Fitting a nanobody to a transthyretin-like protein

An arginine sits on one strand of the target site, offering a positive charge at its tip and a long stem for other side chains to lean on. The target is a transthyretin-like family-containing protein from Strongyloididae, possibly just one domain of it, and the binder is a 125-residue nanobody. All structures here are predicted, and all binding outcomes are computed from them rather than measured.

Target sequence: MFFHLSKIIFLSISFTLTYCCSATSSKNVYSTGVKGIVTCNGTPAKNVKVQIYDKNAIGKDTEISYGFSDEKGRFGIRGNEKVVIGNFNPYYAITHNCNNDNQICKRKFTNEINKKYIEKNTRSYDVYDAGVIELAPKRSNELRDCSV

Starting binder: QVQLVESGGGLVQTGGSLRLSCAASGRTSILSDIGWFRQAPGKEREFVSSIMLSFGITFYANSVKGRFTISRDNAKNTVYLQMNSLKAEDTAVYYCAALGKGGSSFEYPSYYAYWGQGTQVTVSS

The predicted pose of the binder on its target:
């Protein structure tokens, strides 16, 4: 009969401590971002998809952010991720149709984000300015993305 | 579905300070950022500052870094812009704006779905 009271008390204490520890939640937040202007044959490219991924050693990479270029080819995206165990290895991807005669698959390439623009536990950070990105050239790491 | 109400604008002398407030109401769970844009007469709206509602990460235009501070009261869905060391070029209508979740650009007004009516800030000699 008396064992059940002891178990209830322990569960309550454990539950309270768990909630208290969760309240310190801003620790181990990694932050990064990328901005720029995309062009196709010198003309601003609208609706170009830009993504930030965190590269995983095993399994699918984690998409932490995405956005689209505007009518002036401008984009600016940010990614934040709480990583308690493991590494934060971000990169950005650009998916577009510049000079693309394939009606199903898009052109996609990736770039590293310079480690200078990866921040941990910061309240404010700089976004990497990739400058003007001309989409017409084929890049050596270019892929066809047929998942669109 | 989201309403934004600015307050705290007014007339101040060069070197002075003002604090703007933006009260957000409605379905604020759909938002990623609340921020500030400004528009001087004859100019386009320009980005001033934003705060991400997750983790409280802040961003500033280069023209205001070190002088302006954005902050949030989570309990009241209210964002503040503390403006110090004000200059004549800070004279503008200041707009609170909100960016939806889903990876929209944060620096450009075309991606912001929700806007306040604006509050005038005038910096005089």
């Amino acid at each position: 009969m008396f064992f059940h009271l002891s178990k209830i008390i322990f569960l309550s204490i454990s539950f309270t401590l768990t909630y208290c520890c969760s309240a310190t939640s801003s620790k181990n937040v990694y932050s990064t971002g990328v901005k720029g202007i995309v062009t196709c044959n010198g003309t601003p490219a609208k609706n170009v998809k830009v993504q930030i991924y965190d590269k995983n050693a095993i399994g699918k990479d984690t998409e932490i952010s995405y956005g689209f270029s505007d009518e002036k080819g401008r984009f600016g995206i940010r990614g934040n991720e709480k990583v308690v165990i493991g590494n934060f290895n971000p990169y950005y991807a650009i998916t577009h149709n510049c000079n693309n005669d394939n009606q199903i698959c898009k052109r996609k390439f990736t770039n590293e984000i310079n480690k200078k623009y990866i921040e941990k536990n910061t309240r404010s950070y700089d976004v990497y300015d990739a400058g003007v990105i001309e989409l017409a050239p084929k890049r050596s790491n270019e892929l066809r993305d047929c998942s669109v | 579905q989201v309403q934004l109400v600015e307050s705290g604008g007014g007339l101040v002398q060069t070197g002075g300070s003002l604090r703007l407030s933006c009260a957000a109401s409605g379905r604020t769970s759909i938002l990623s950022d609340i921020g500030w844009f400004r528009q001087a007469p004859g100019k386009e709206r320009e980005f001033v500052s934003s705060i991400m509602l997750s983790f409280g990460i802040t961003f500033y235009a280069n023209s205001v870094k070190g002088r302006f501070t954005i902050s949030r009261d989570n309990a009241k869905n209210t964002v503040y812009l503390q403006m110090n060391s004000l200059k004549a070029e800070d004279t503008a209508v200041y707009y609170c704006a909100a960016l939806g979740k889903g990876g929209s650009s944060f620096e450009y007004p075309s991606y912001y779905a929700y806007w306040g009516q604006g509050t005038q800030v005038t910096v005089s000699s």

Numbering runs sequentially along each chain, without an antibody scheme. The arginine is target R78, and it meets all three binding loops: D33 in CDR1 forms a salt bridge with it, while M52 and F59 in CDR2 and F106 in CDR3 rest against it. Every edit is to the binder, and each mutant is built on and compared with the best design so far, the incumbent.

Q: Is F59W predicted to bind less well than the incumbent?

A: Yes, weaker binding is predicted. In CDR2, F59 lies against target R78, Y125 and V127. The mutant cannot be placed reliably, so its contacts are unknown, but the larger tryptophan may crowd a space that suits phenylalanine. F59 stays.

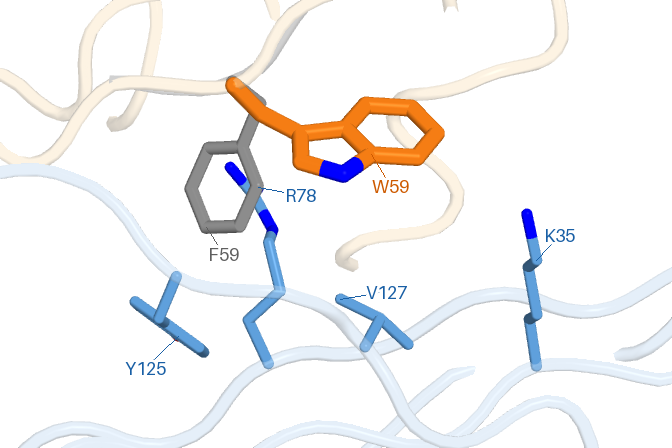
F59W overlaid on the earlier pose near target R78, Y125 and V127, with the old side chain gray, the new one orange and target residues blue. The close-ups each come from a single predicted structure, whose polar contacts are dashed; a bond that most other predictions lack is treated as absent in the text.

Q: With G102F+Y108Q in CDR3, would the modelled binder hold the target more firmly?

A: No, less firmly, the prediction says. G102 makes a backbone hydrogen bond to target Y66, and Y108 leans on target R74. No dependable pose emerges for the mutant. Either bulk in place of glycine or the loss of a ring could be responsible, and neither edit is kept.

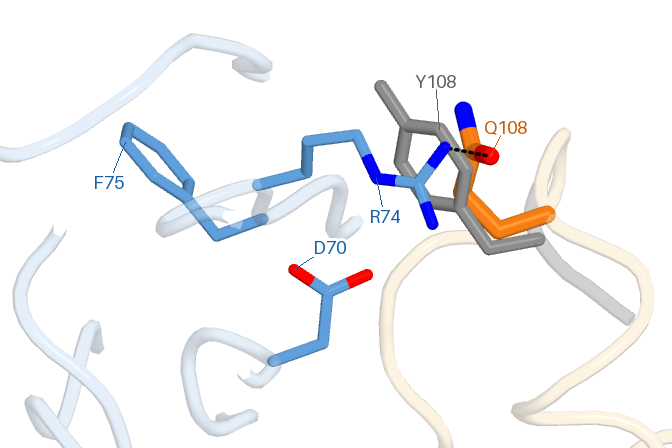
Y108Q beside target D70, R74 and F75.

Q: Does L99Y+E107Q weaken predicted binding?

A: Yes, it does. In CDR3, L99 only grazes target R78, while E107 forms a salt bridge with target K35. Glutamine cannot supply that charge pairing, but tyrosine adds bulk at the same time, and with the mutant's placement uncertain the cause is unresolved. Both are dropped.

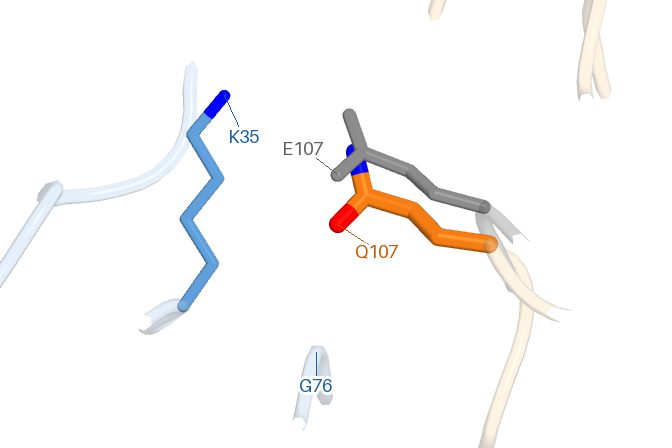
E107Q beside target K35 and G76.

Q: True or false: F55L changes predicted binding very little.

A: False; it improves. This CDR2 side chain trades contact with target V29 for contact with target N80. Elsewhere, binder Y108 gains target F75, while M52 loses target N80 and G102 loses its hydrogen bond. A smaller, more flexible hydrophobic group may let the loops settle better. F55L joins the incumbent.

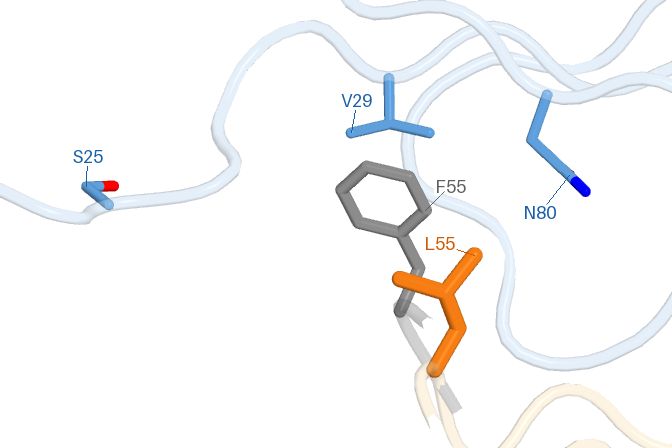
F55L among target S25, V29 and N80.

Q: Should I expect S104Y+E107L, both in CDR3, to boost binding?

A: Yes, a boost is predicted. S104 hardly reaches the target, whereas Y104 lies against target S65 and Y66 and pairs its backbone with that of R78. L107 gives up the salt bridge to target K35 but rests on that lysine and on G76. Nonpolar contact may repay the lost charge pair, though this mutant cannot divide the credit. Both edits carry forward.

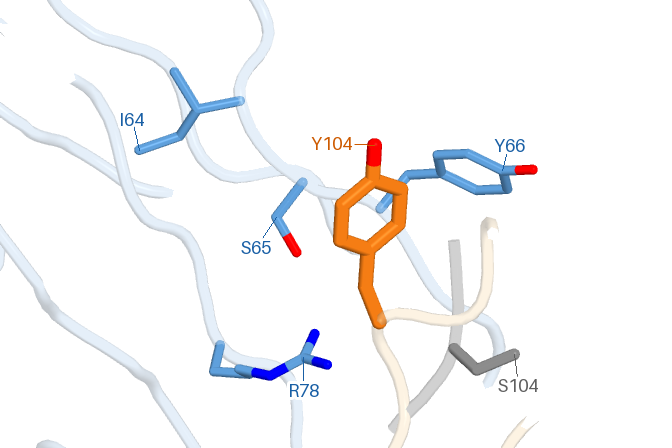
S104Y near target S65, Y66 and R78, with the old binder overlaid on the new pose.

Q: Is Y108P expected to bind less well than the incumbent?

A: Yes, far weaker binding is predicted. The Y108 ring covers target R74 and F75, and the mutant has no trustworthy pose. Proline removes the ring and constrains the CDR3 backbone, either of which could hurt. Y108 remains.

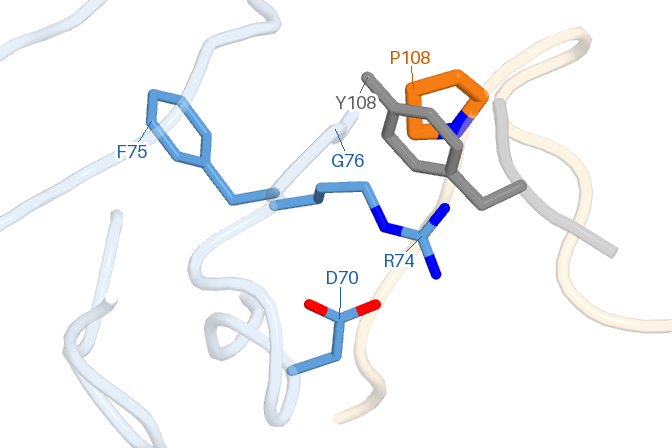
Y108P near target R74, F75 and G76.

Q: Had L55E been chosen, would the binder be predicted to hold on more firmly?

A: No, the modelled hold is less firm. In the incumbent's current model L55 rests on target S25, whereas glutamate merely brushes target N80, and binder M52 loses its contact with N80. A charge with no partner seems a poor exchange for hydrophobic contact. Leucine stays.

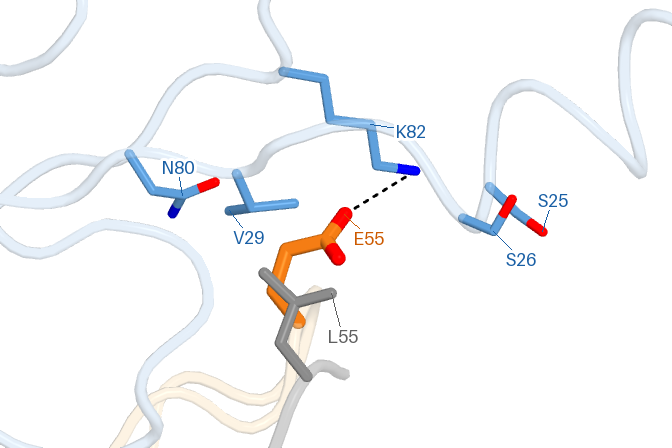
L55E near target S25, V29 and N80.

Q: Does D33G weaken predicted binding?

A: Yes, severely. Glycine erases the salt bridge from CDR1 to target R78, and the mutant cannot be positioned with confidence. This lone edit suggests that the charge pair anchors the interface, although glycine may also loosen the loop. D33 is retained.

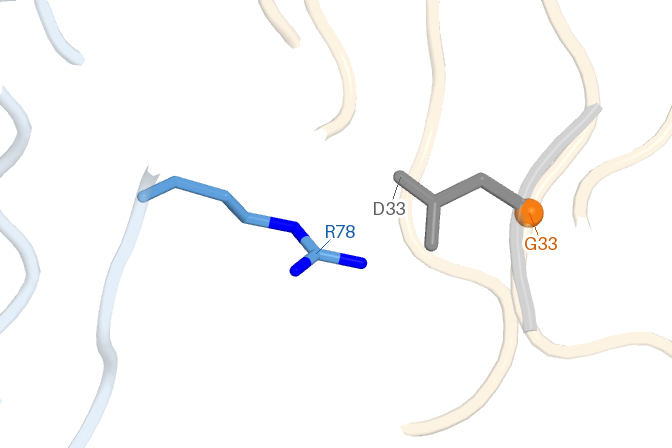
D33G overlaid on the earlier pose beside target R78.

Q: True or false: M52I makes little difference to computed binding.

A: False; it gets better. In CDR2, methionine touches target R78 and N80, while isoleucine keeps only R78. Binder L55 gains target V29, and a salt bridge from framework E44 to target R74 disappears. These contacts do not clearly explain the gain, though a stiffer, branched side chain may sit better against the arginine. M52I is adopted.

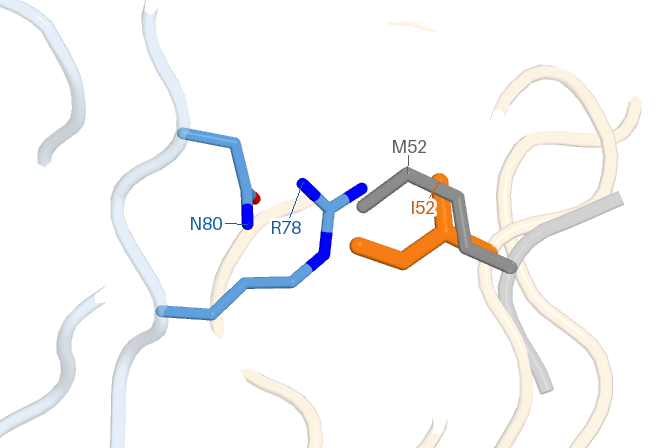
M52I beside target R78 and N80.

Q: Should I expect L55D+Y104S to boost binding?

A: No, expect a steep decline in predicted binding. D55 exchanges nonpolar contact with target V29 for a hydrogen bond to N80. S104 loses the ring's contacts with target S65 and Y66, and its backbone pairs with Y66 instead of R78. This mutant alone cannot say which change matters, and both are discarded.

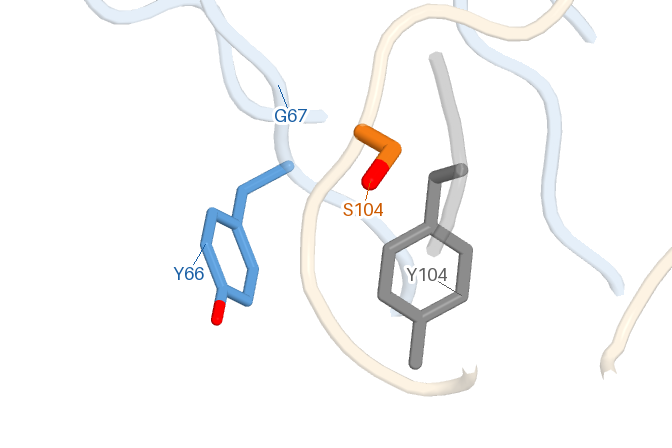
Y104S near target Y66 and G67, with the old binder overlaid on the new pose.

Q: Is S32N+Y104R predicted to bind less well than the incumbent?

A: Yes, much weaker binding is expected. Position 32 in CDR1 only skims target R78, before and after. R104 keeps the backbone pairing with R78 and hydrogen bonds to the backbone of target I64, but loses the ring's packing. Binder I52 also slips off R78, and L107 off target G76. A positive charge near the target's arginine may be unwelcome, though S32N could contribute. Neither is kept.

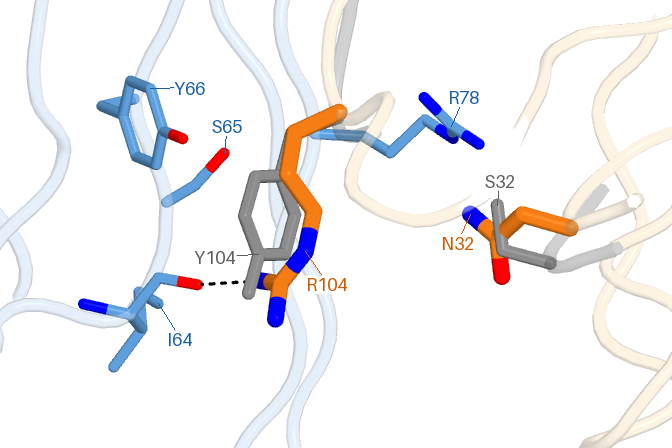
Y104R and S32N with target I64, S65, Y66 and R78.

Q: With L107R, would the modelled binder grip the target more firmly?

A: No, far less firmly, by prediction. L107 rests on target K35 and G76, and the mutant yields no credible pose. Both glutamate and leucine have been accommodated here, so placing a positive charge beside that lysine is a plausible cause. L107 stays.

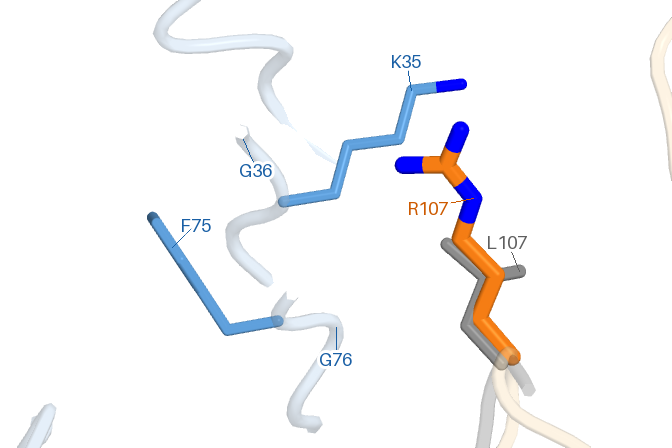
L107R overlaid on the earlier pose near target K35 and G76.

Q: Does Y104S on its own weaken computed binding?

A: No, predicted binding looks about the same. Serine loses the contacts with target S65 and Y66 but preserves the backbone pairing with R78, so the ring appears dispensable. That points to L55D, alone or in combination, as the trouble in L55D+Y104S, and hints that E107L drove the gain from S104Y+E107L. The incumbent keeps Y104.

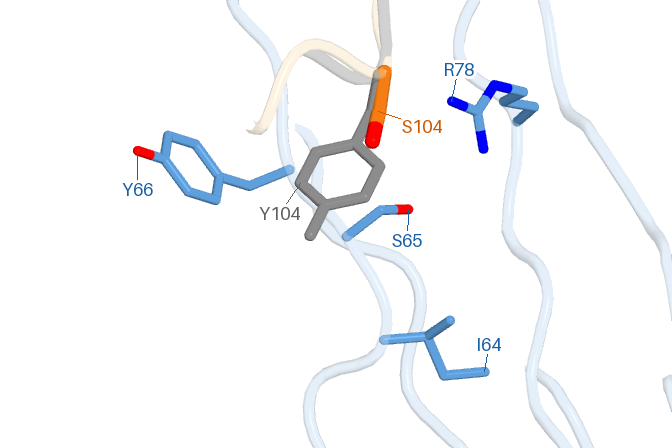
Y104S beside target S65, Y66 and R78.

Q: True or false: S105Q+Y111F, both in CDR3, leaves predicted binding nearly unchanged.

A: False; it improves. Where serine makes only glancing contact, Q105 lies along target G67, F75 and I77 and hydrogen bonds to the backbone of F68 and G76. F111 gives up tyrosine's hydrogen bonds to the target backbone and settles against S69, D70 and F75. Binder S110 also gains a hydrogen bond to target D70. The fuller fit probably helps, but neither edit is tested alone. Both enter the incumbent.

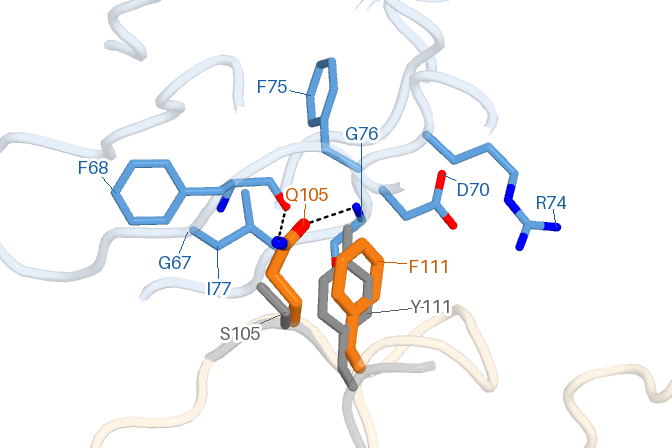
S105Q and Y111F with target G67, F68, D70, F75, G76 and I77.

Q: Should I expect G103L+Y104R to boost binding?

A: No, a decline is predicted. Leucine at 103 in CDR3 scarcely touches target R78, just like the glycine. R104 retains the backbone pairing but brings its positive charge close to R78, and binder Q105 loses its contacts with target G67 and F75 and its bond to G76. Repulsion would fit both mutants carrying Y104R, though each includes another edit. Both edits are dropped.

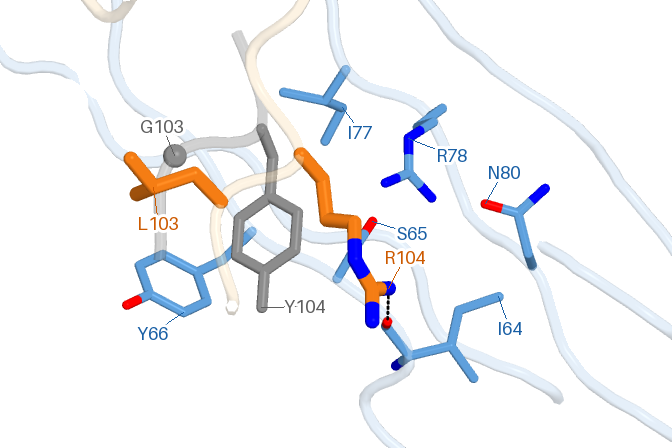
Y104R and G103L near target S65, Y66, I77 and R78.

Q: Is G56Q+T58W, both in CDR2, expected to bind less well than the incumbent?

A: No, comparable binding is predicted. Position 56 stays at the fringe of target R123. W58 preserves the hydrogen bonds to the R123 backbone and adds packing against R123 and S124, to no evident benefit. The backbone may matter more here than the side chain. The incumbent stands.

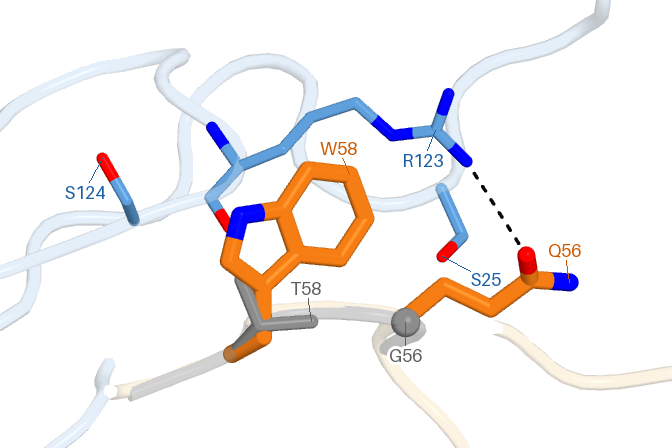
T58W and G56Q near target S25, R123 and S124.

Q: Had I52V+Y108W been chosen, would the modelled binder hold on more firmly?

A: No, about as firmly as before, by prediction. V52 still leans on target R78, and W108 still covers target R74 and F75. Binder F59 shifts from target D126 and V127 toward R78. Each edit preserves its side chain's character, branched or aromatic, which may explain the tolerance. Neither is adopted.

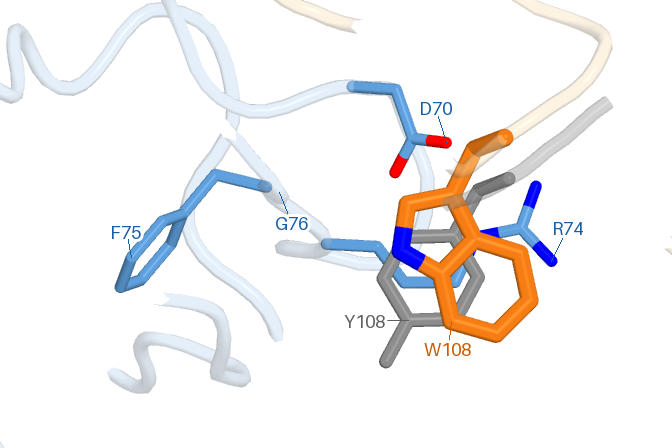
Y108W beside target R74, F75 and G76.

The best design overall carries M52I+F55L+S104Y+S105Q+E107L+Y111F. It is predicted to bind far better than the start, with a confidently modelled interface.

Final binder: QVQLVESGGGLVQTGGSLRLSCAASGRTSILSDIGWFRQAPGKEREFVSSIILSLGITFYANSVKGRFTISRDNAKNTVYLQMNSLKAEDTAVYYCAALGKGGYQFLYPSFYAYWGQGTQVTVSS

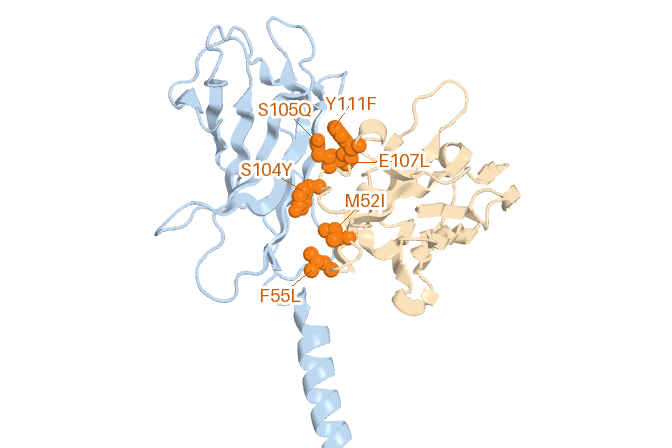
The whole final complex, with the target pale blue, the binder pale orange and side chains that differ from the start shown as orange spheres.

So what does this target want? The predictions favor a binder built around target R78, with aspartate at 33 to pair with its charge and a branched hydrophobic residue at 52 to lean on it. In CDR2 they favor leucine at 55 near target V29 and N80, and phenylalanine at 59 against target Y125 and V127. Backbone hydrogen bonds from binder 58, 104 and 106 to target R123, R78 and G76 help hold the modelled interface, as do untested salt bridges from framework E44 and K65 to target K72 and D126.

Along CDR3, the predictions favor leucine at 107 against target K35, an aromatic ring at 108 over target R74 and F75, and glutamine at 105 together with phenylalanine at 111. Position 104 accepts either tyrosine or serine. They disfavor glycine at 33, acidic residues at 55, tryptophan at 59, arginine at 107, proline at 108 and, less certainly, arginine at 104.